# Designing a helical minibinder against a bacterial zinc-binding protein

An arginine stood out on one helix of the target, a bacterial zinc-binding protein. Its charged tip offered salt bridges and hydrogen bonds, while its long stem offered a surface for nonpolar side chains.

Target sequence: MRLNKMPLIYSCSGCSNLAQTANEVAVTLNQEGVAEMSCIAGVGGNVRSLVKKARSRRPIIVIDGCHLACANACLSQHGVVPDEHIVLTQYGHKKSYNKKPSCRVVNDLLVTIRQIAVKFGGDS

Starting minibinder, 82 residues: SKQEEKDEAEYNRLDAEQVKKIRDLEKAQAELRAQPDKNSKEGRRLKALIKQLKAITERLFQLLKALGAKMRAAEARRHHHQ

Here is the predicted structure of the unmutated complex.
């Protein structure tokens, strides 16, 4: 049973436009107070407190830039399955290493993920 | 264009409103969780408020999705003509 609490959000890290898009979305949701961003590198590096937070049974949103799904893989090492896993290349977005994140793509993702967080915020 | 400027302004207003209503919803849910008796007058008030806020967030989500799609279509037309 998931806790009725603000969801955790993890983003992949990297230099591609989609990895940077995932990070920008997660940072913005954390600043807005809609989700709590936690450190995926700490989970991947087996940092005890960060793994404990990932295993806390709070709702989890993961945004990966591509099919390699590195953020999800970090969680999977600890038996954690996200409640929502968003892979940006599966939504028609193209990976590039020479482009910056699109403001339109970021905004569209924010709108969608905010509503997903509503689903996790509790019962009626 | 003037229409595109109006759409962008409306999008920004709705975007801010989505965040505000989601935070209001979270606050109401936290207050309900803290109620000793969720079927008291205050508990029932909070349940009604939560139902209303969820409906408002769903409405805002649909408006933003539709307006965003409209704005993306306009952007694609400009890109095509360049």
């Amino acid at each position: 049973m998931r806790l009725n609490k603000m969801p955790l959000i993890y983003s992949c890290s990297g230099c591609s436009n989609l990895a940077q898009t995932a990070n920008e979305v997660a940072v913005t949701l954390n600043q807005e107070g809609v989700a709590e961003m936690s450190c995926i590198a700490g989970v991947g590096g087996n940092v005890r407190s960060l793994v404990k937070k990932a295993r806390s049974r709070r709702p989890i949103i993961v945004i990966d830039g591509c099919h390699l799904a590195c953020a999800n893989a970090c969680l999977s090492q600890h038996g954690v399955v996200p409640d929502e896993h968003i892979v940006l290349t599966q939504y028609g977005h193209k990976k590039s290493y020479n482009k910056k994140p699109s403001c339109r793509v970021v905004n569209d993702l924010l709108v969608t993920i905010r509503q997903i967080a509503v689903k996790f915020g509790g019962d009626s | 264009s003037k229409q595109e400027e109006k759409d962008e302004a409306e999008y920004n207003r709705l975007d801010a409103e989505q965040v505000k209503k989601i935070r209001d919803l979270e606050k109401a849910q936290a207050e309900l969780r803290a109620q000793p008796d969720k079927n008291s007058k205050e508990g029932r008030r909070l349940k009604a408020l939560i139902k209303q806020l969820k409906a408002i967030t769903e409405r805002l989500f649909q408006l933003l999705k539709a307006l965003g799609a409209k704005m993306r279509a306009a952007e694609a037309r400009r890109h095509h003509h360049q």

Every structure here was predicted, and every effect rests on a computed assessment of the interface rather than a measurement.

In the starting model, the binder's first helix ran past that arginine, target Arg114, and on toward target Val34 and Val118. Its second helix faced target Arg104, Asp108, Val111 and Gln115. Each mutant was made from, and compared with, the parent sequence, meaning the best design up to that point. All substitutions were in the binder, and target residues are identified as such.

## The polar rim

The first mutant had glutamine in place of both Arg23 and Arg72, and it was predicted to strengthen binding. On the first helix, Gln23 kept the hydrogen bond to the backbone of target Glu32. On the second, Gln72 still lay against target Arg104 but gave up the salt bridge to target Asp108, while binder Lys65 gained a hydrogen bond to target Thr112. Removing a positive charge beside target Arg104 may have helped, though neither substitution was tested alone. Both were carried into the parent sequence.

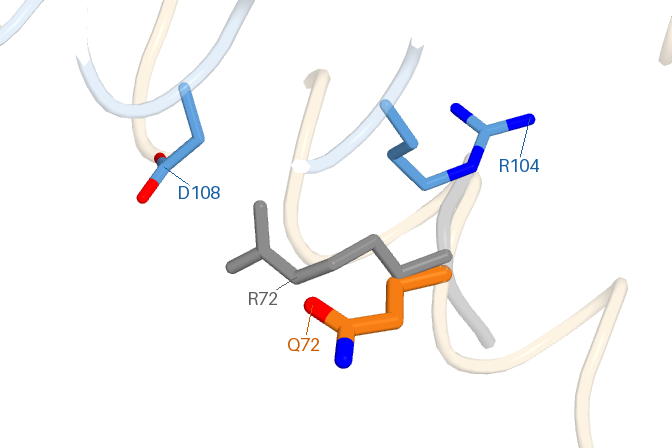
Glutamine (orange) in place of Arg72 (gray), with target Arg104 and Asp108 in blue. Only one of the repeated predictions is pictured each time, with dashes for its possible hydrogen bonds; the text counts only contacts that most of the models share.

Glutamate in place of Gln72 was predicted to weaken binding severely. The glutamine had rested against target Arg104, so an acid might have seemed a natural partner, but the mutant could not be placed on the target with confidence. Repulsion from nearby target Asp108 is one possible reason. The parent sequence kept Gln72.

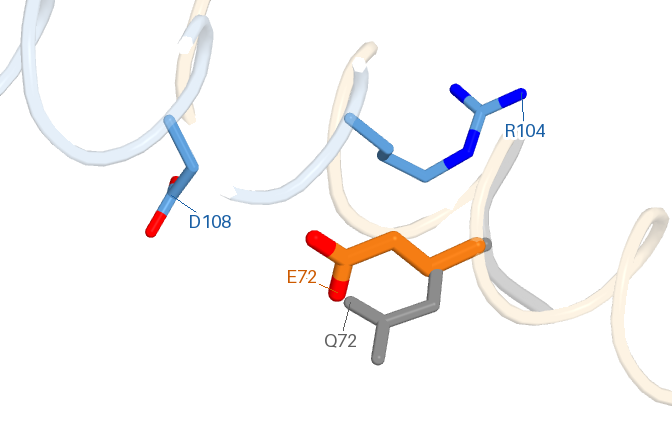
Glutamate in place of Gln72, overlaid on the parent's pose beside target Arg104 and Asp108.

## The first helix beside the target's loops

With tyrosine in place of Glu26, binding was predicted to strengthen. The glutamate had only grazed target Met6, Gly33 and Val34. Tyrosine settled against target Met6 and Val34 and formed a hydrogen bond to the valine's backbone. This patch probably suited a ring that could cover nonpolar side chains while still offering a polar group to the main chain. Tyr26 joined the parent sequence.

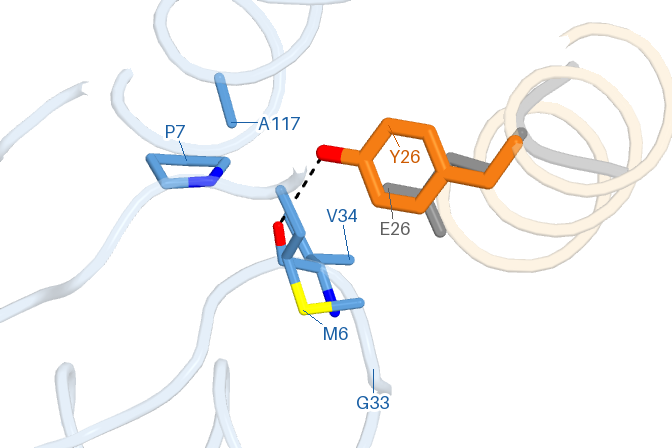
Tyrosine in place of Glu26, among target Met6, Pro7, Gly33, Val34 and Ala117.

## Along the target helix and the loop beyond it

Serine in place of Gln72 left predicted binding about the same, and it was not adopted. The shorter side chain hardly reached target Arg104, which suggests that the glutamine's contact there had contributed little.

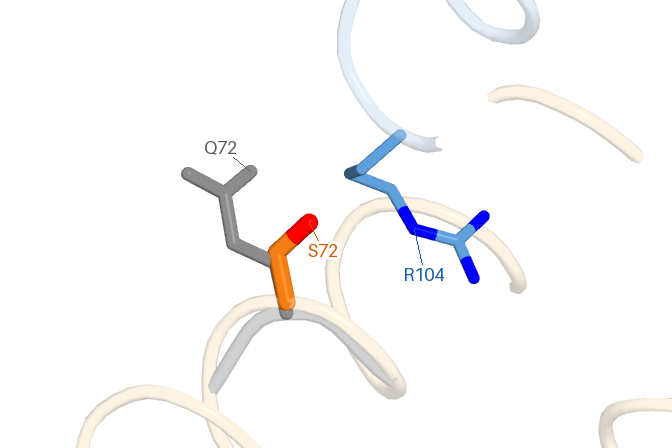
Serine in place of Gln72, next to target Arg104.

Methionine in place of Gln18, together with asparagine in place of Gln72, made no appreciable difference to predicted binding. Gln18 had hydrogen-bonded to target Arg114 and the backbone of target Val111, whereas Met18 simply lay along target Arg114 and Gln115. Asn72 and the backbone of binder Gly68 formed hydrogen bonds to target Arg104. Meanwhile, binder Glu75 lost its salt bridge to that arginine, and binder Phe61 lost contact with target Thr112. Gains and losses may have cancelled, and the parent sequence stayed as it was.

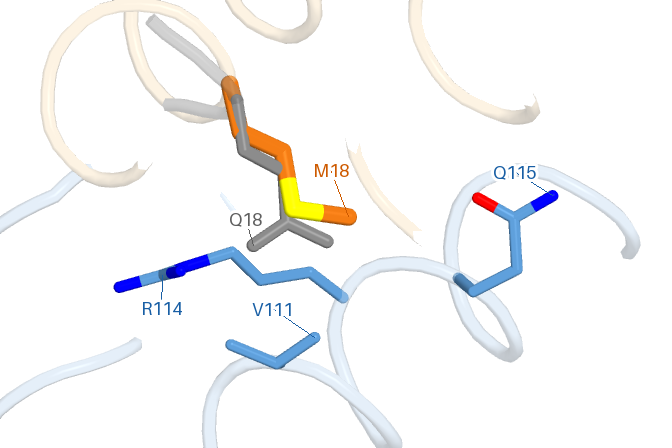
Methionine in place of Gln18, with target Val111, Arg114 and Gln115.

A mutant with tyrosine in place of Leu25 and methionine in place of Ile50 was predicted to bind much like the parent sequence. Tyr25 traded the leucine's contact with target Val118 for contact with target Gly121 and hydrogen bonds to the backbone of target Gly121 and Gly122. Met50, like the isoleucine, only skimmed the target's tail. Binder Lys54 picked up target Val118, and binder Thr57 replaced Glu58 in hydrogen-bonding to target Gln115. This looked like an even exchange, and neither substitution was kept.

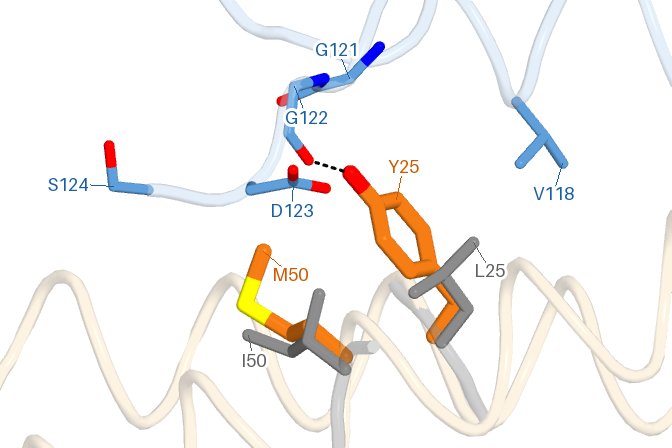
Tyrosine in place of Leu25 and methionine in place of Ile50, with target Val118, Gly121, Gly122, Asp123 and Ser124.

## The middle of the target helix

Lysine in place of Glu58 and tyrosine in place of Lys65 were together predicted to weaken binding greatly, and both were discarded. In the parent sequence, Glu58 hydrogen-bonded to target Gln115. Lys65 formed a salt bridge with target Asp108, lay across target Val111 and hydrogen-bonded to target Thr112. The mutant gave no reliable bound arrangement. Tyrosine could not have supplied that salt bridge, but the charge reversal at position 58 may have mattered as much.

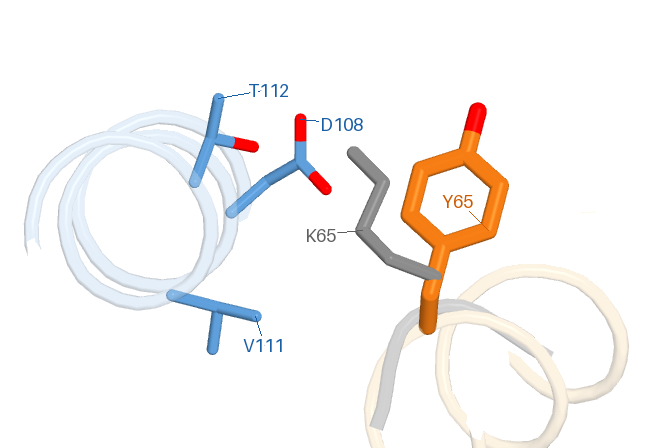
Tyrosine in place of Lys65, overlaid on the parent's pose with target Asp108, Val111 and Thr112.

With glycine in place of Gln18 and alanine in place of Val19, predicted binding weakened sharply. Both original residues had leaned on target Arg114, with Gln18 adding hydrogen bonds and Val19 also touching target Glu32. The mutant's position on the target was uncertain, and it was dropped. The smaller residues probably left the arginine poorly covered, and glycine may also have loosened the helix.

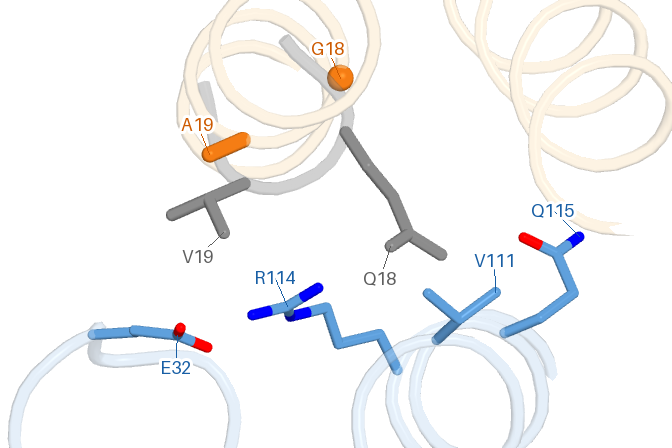
Glycine in place of Gln18 and alanine in place of Val19, overlaid on the parent's pose with target Glu32, Val111, Arg114 and Gln115.

Asparagine in place of Asp15 was predicted to leave binding essentially unchanged. The salt bridge to target Arg114 became a hydrogen bond, so a neutral polar partner apparently sufficed here. Asp15 remained in the parent sequence.

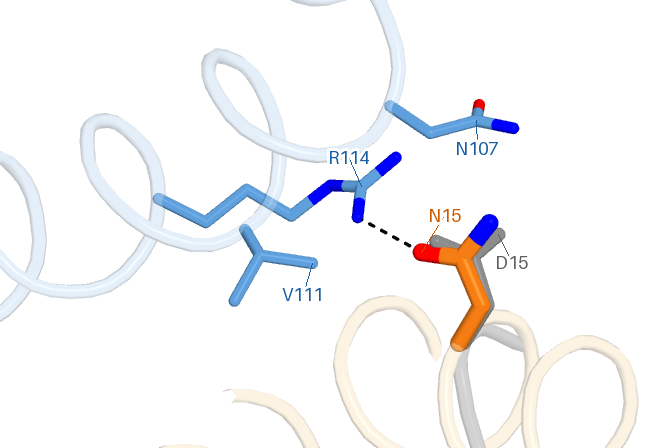
Asparagine in place of Asp15, near target Asn107, Val111 and Arg114.

## The target's tail

Arginine in place of Lys47 had no clear effect on predicted binding and was not retained. The lysine, on the second helix, had made no consistent contact with the target, and the arginine merely brushed target Ser124 at the end of the chain.

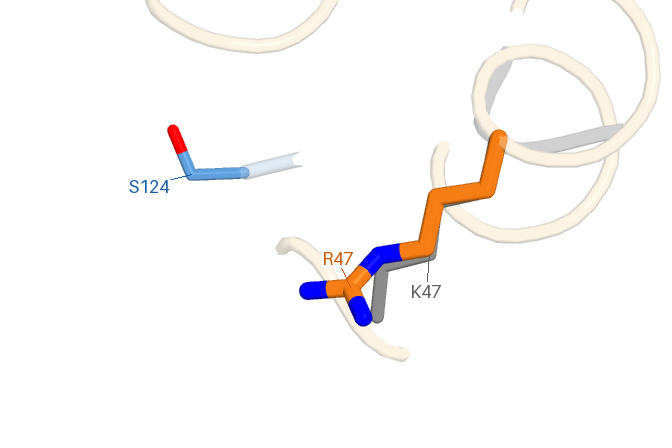
Arginine in place of Lys47, near target Ser124.

## The contact faces of both binder helices

Methionine in place of Gln29, paired with histidine in place of Phe61, was predicted to weaken binding. Met29 stayed against target Gly121 and reached target Lys5, but lacked the glutamine's hydrogen bond to the backbone of target Gly122. His61 kept the phenylalanine's contacts with target Val111 and Gln115 but not target Thr112, while binder Thr57 gained a hydrogen bond to target Gln115. Either the lost backbone bond or the smaller, more polar ring could have been responsible. Neither substitution went forward.

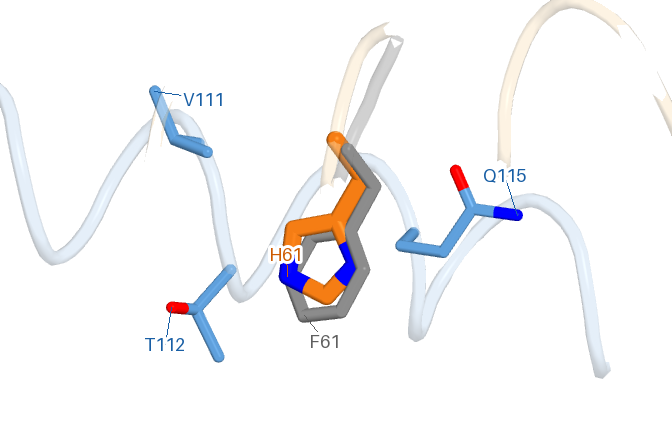
Histidine in place of Phe61, with target Val111, Thr112 and Gln115.

For asparagine in place of Tyr26 plus tryptophan in place of Phe61, the prediction was much weaker binding. Asn26 hydrogen-bonded to the backbone of target Gly33, but the tyrosine's hold on target Met6 and Val34 was gone. Trp61 still met target Val111 and Gln115, though not target Thr112, and binder Lys65 lost its contacts with target Asp108, Val111 and Thr112. The bulky indole may have crowded the lysine, but that cannot be separated from the loss of the tyrosine. The mutant was set aside.

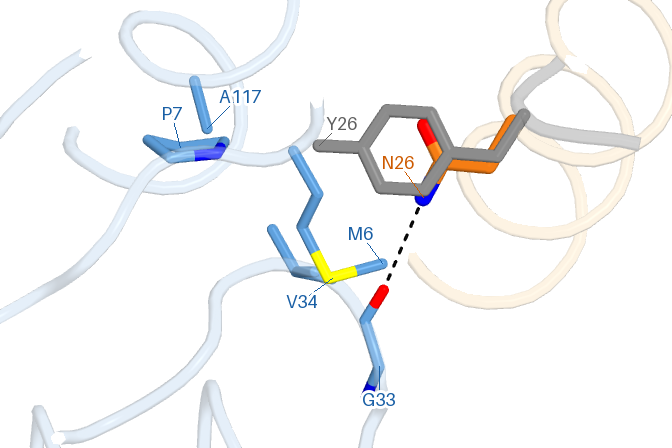
Asparagine in place of Tyr26, among target Met6, Pro7, Gly33, Val34 and Ala117.

Glutamine in place of Glu58 with asparagine in place of Leu64 was predicted to weaken binding, so the parent sequence stood. The contacts did not explain this, since Gln58 still hydrogen-bonded to target Gln115 and Asn64 still touched target Val111. A polar amide may be a poorer neighbor for valine than leucine is, or the charge at position 58 may have mattered.

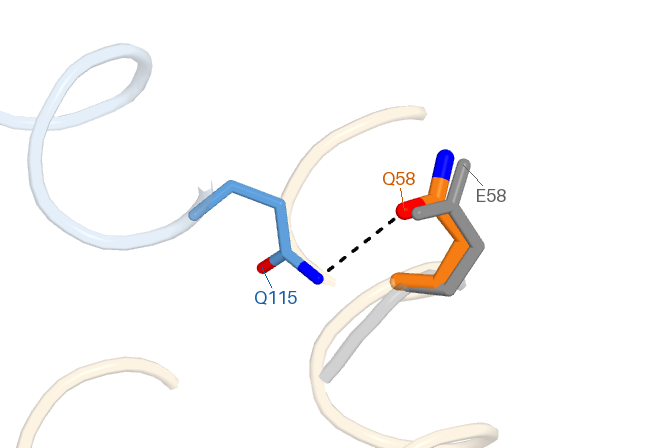
Glutamine in place of Glu58, beside target Gln115.

A mutant carrying glutamate in place of Val19 and histidine in place of Lys54 was predicted to bind far more weakly and was not kept. Val19 had sat against target Glu32 and Arg114, and Lys54 had hydrogen-bonded to the backbone of target Gly122. No dependable complex emerged for comparison. The new acid may have repelled target Glu32, or histidine may have lacked the lysine's reach.

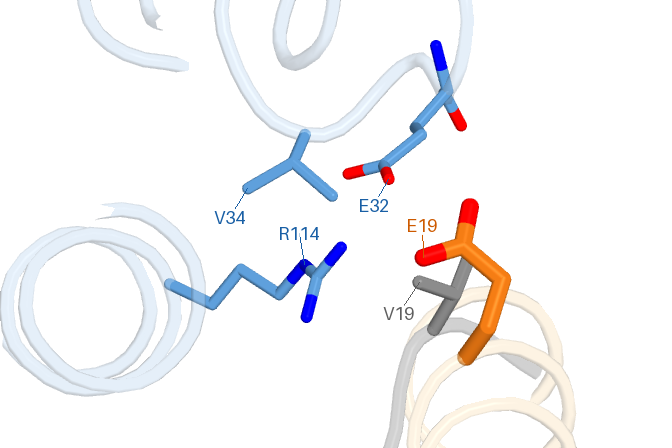
Glutamate in place of Val19, overlaid on the parent's pose with target Glu32, Val34 and Arg114.

## Nonpolar side chains facing the target's helix and tail

Predicted binding held steady with threonine in place of Ile50. The isoleucine's glancing contact with target Asp123 disappeared, apparently at little cost, as might be expected at the edge of an interface. Ile50 stayed.

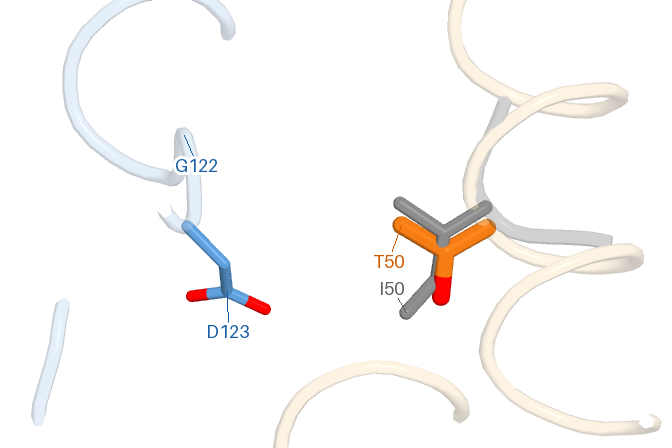
Threonine in place of Ile50, near target Gly122 and Asp123.

Isoleucine in place of Leu25 was predicted neither to strengthen nor to weaken binding, and it was not taken up. Both isomers rested on target Val118, which seemed indifferent to their branching. Binder Lys54 also came against that valine, and the hydrogen bond to target Gln115 passed from binder Glu58 to Thr57.

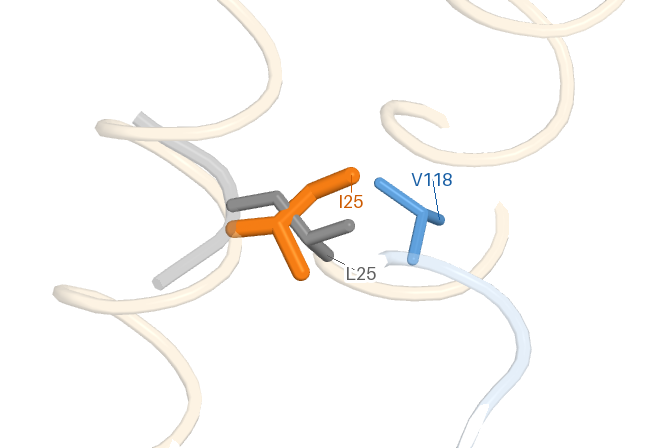
Isoleucine in place of Leu25, beside target Val118.

Tyrosine in place of Phe61 gave about the same predicted binding. Its ring covered target Val111, Thr112 and Gln115 just as the phenylalanine's had, and the hydroxyl added no evident interaction. The parent sequence kept Phe61.

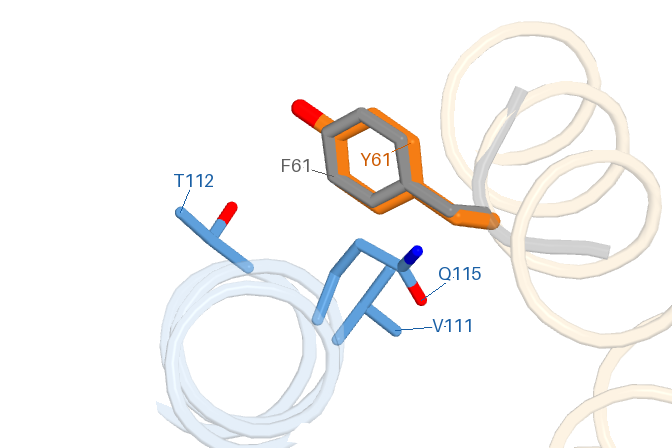
Tyrosine in place of Phe61, with target Val111, Thr112 and Gln115.

## The whole interface

The best design carried glutamine in place of Arg23, tyrosine in place of Glu26 and glutamine in place of Arg72. Together these were predicted to strengthen binding greatly over the starting design, and the interface was modelled with confidence.

Final sequence: SKQEEKDEAEYNRLDAEQVKKIQDLYKAQAELRAQPDKNSKEGRRLKALIKQLKAITERLFQLLKALGAKMQAAEARRHHHQ

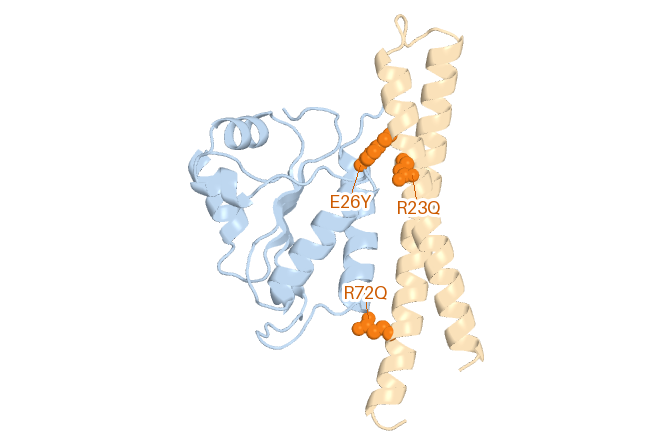
The final complex, with the target in pale blue, the binder in pale orange and the side chains that differ from the start as orange spheres.

On the binder's first helix, the predictions favored tyrosine at position 26 against target Met6 and Val34, the only gain traced to a single substitution. Around target Arg114, they favored a hydrogen-bond acceptor at position 15, a long side chain such as glutamine or methionine at 18, and valine at 19. Leucine or isoleucine at 25 suited target Val118. Binder Gln23, Gln29 and Lys54 supplied hydrogen bonds to the target's backbone, though none was tested alone.

On the second helix, the predictions favored phenylalanine or tyrosine at position 61 and leucine at 64 over target Val111, with glutamate at 58 near target Gln115 and lysine at 65 reaching target Asp108. A neutral polar residue suited position 72, while the changes tried at 47 and 50 mattered little.

The clearest thing to avoid was glutamate at position 72. Paired substitutions also argued, less specifically, against shrinking binder positions 18 and 19, adding an acid at 19, removing the ring at 26, using histidine or tryptophan at 61, making 64 polar, or disturbing the charges at 58 and 65.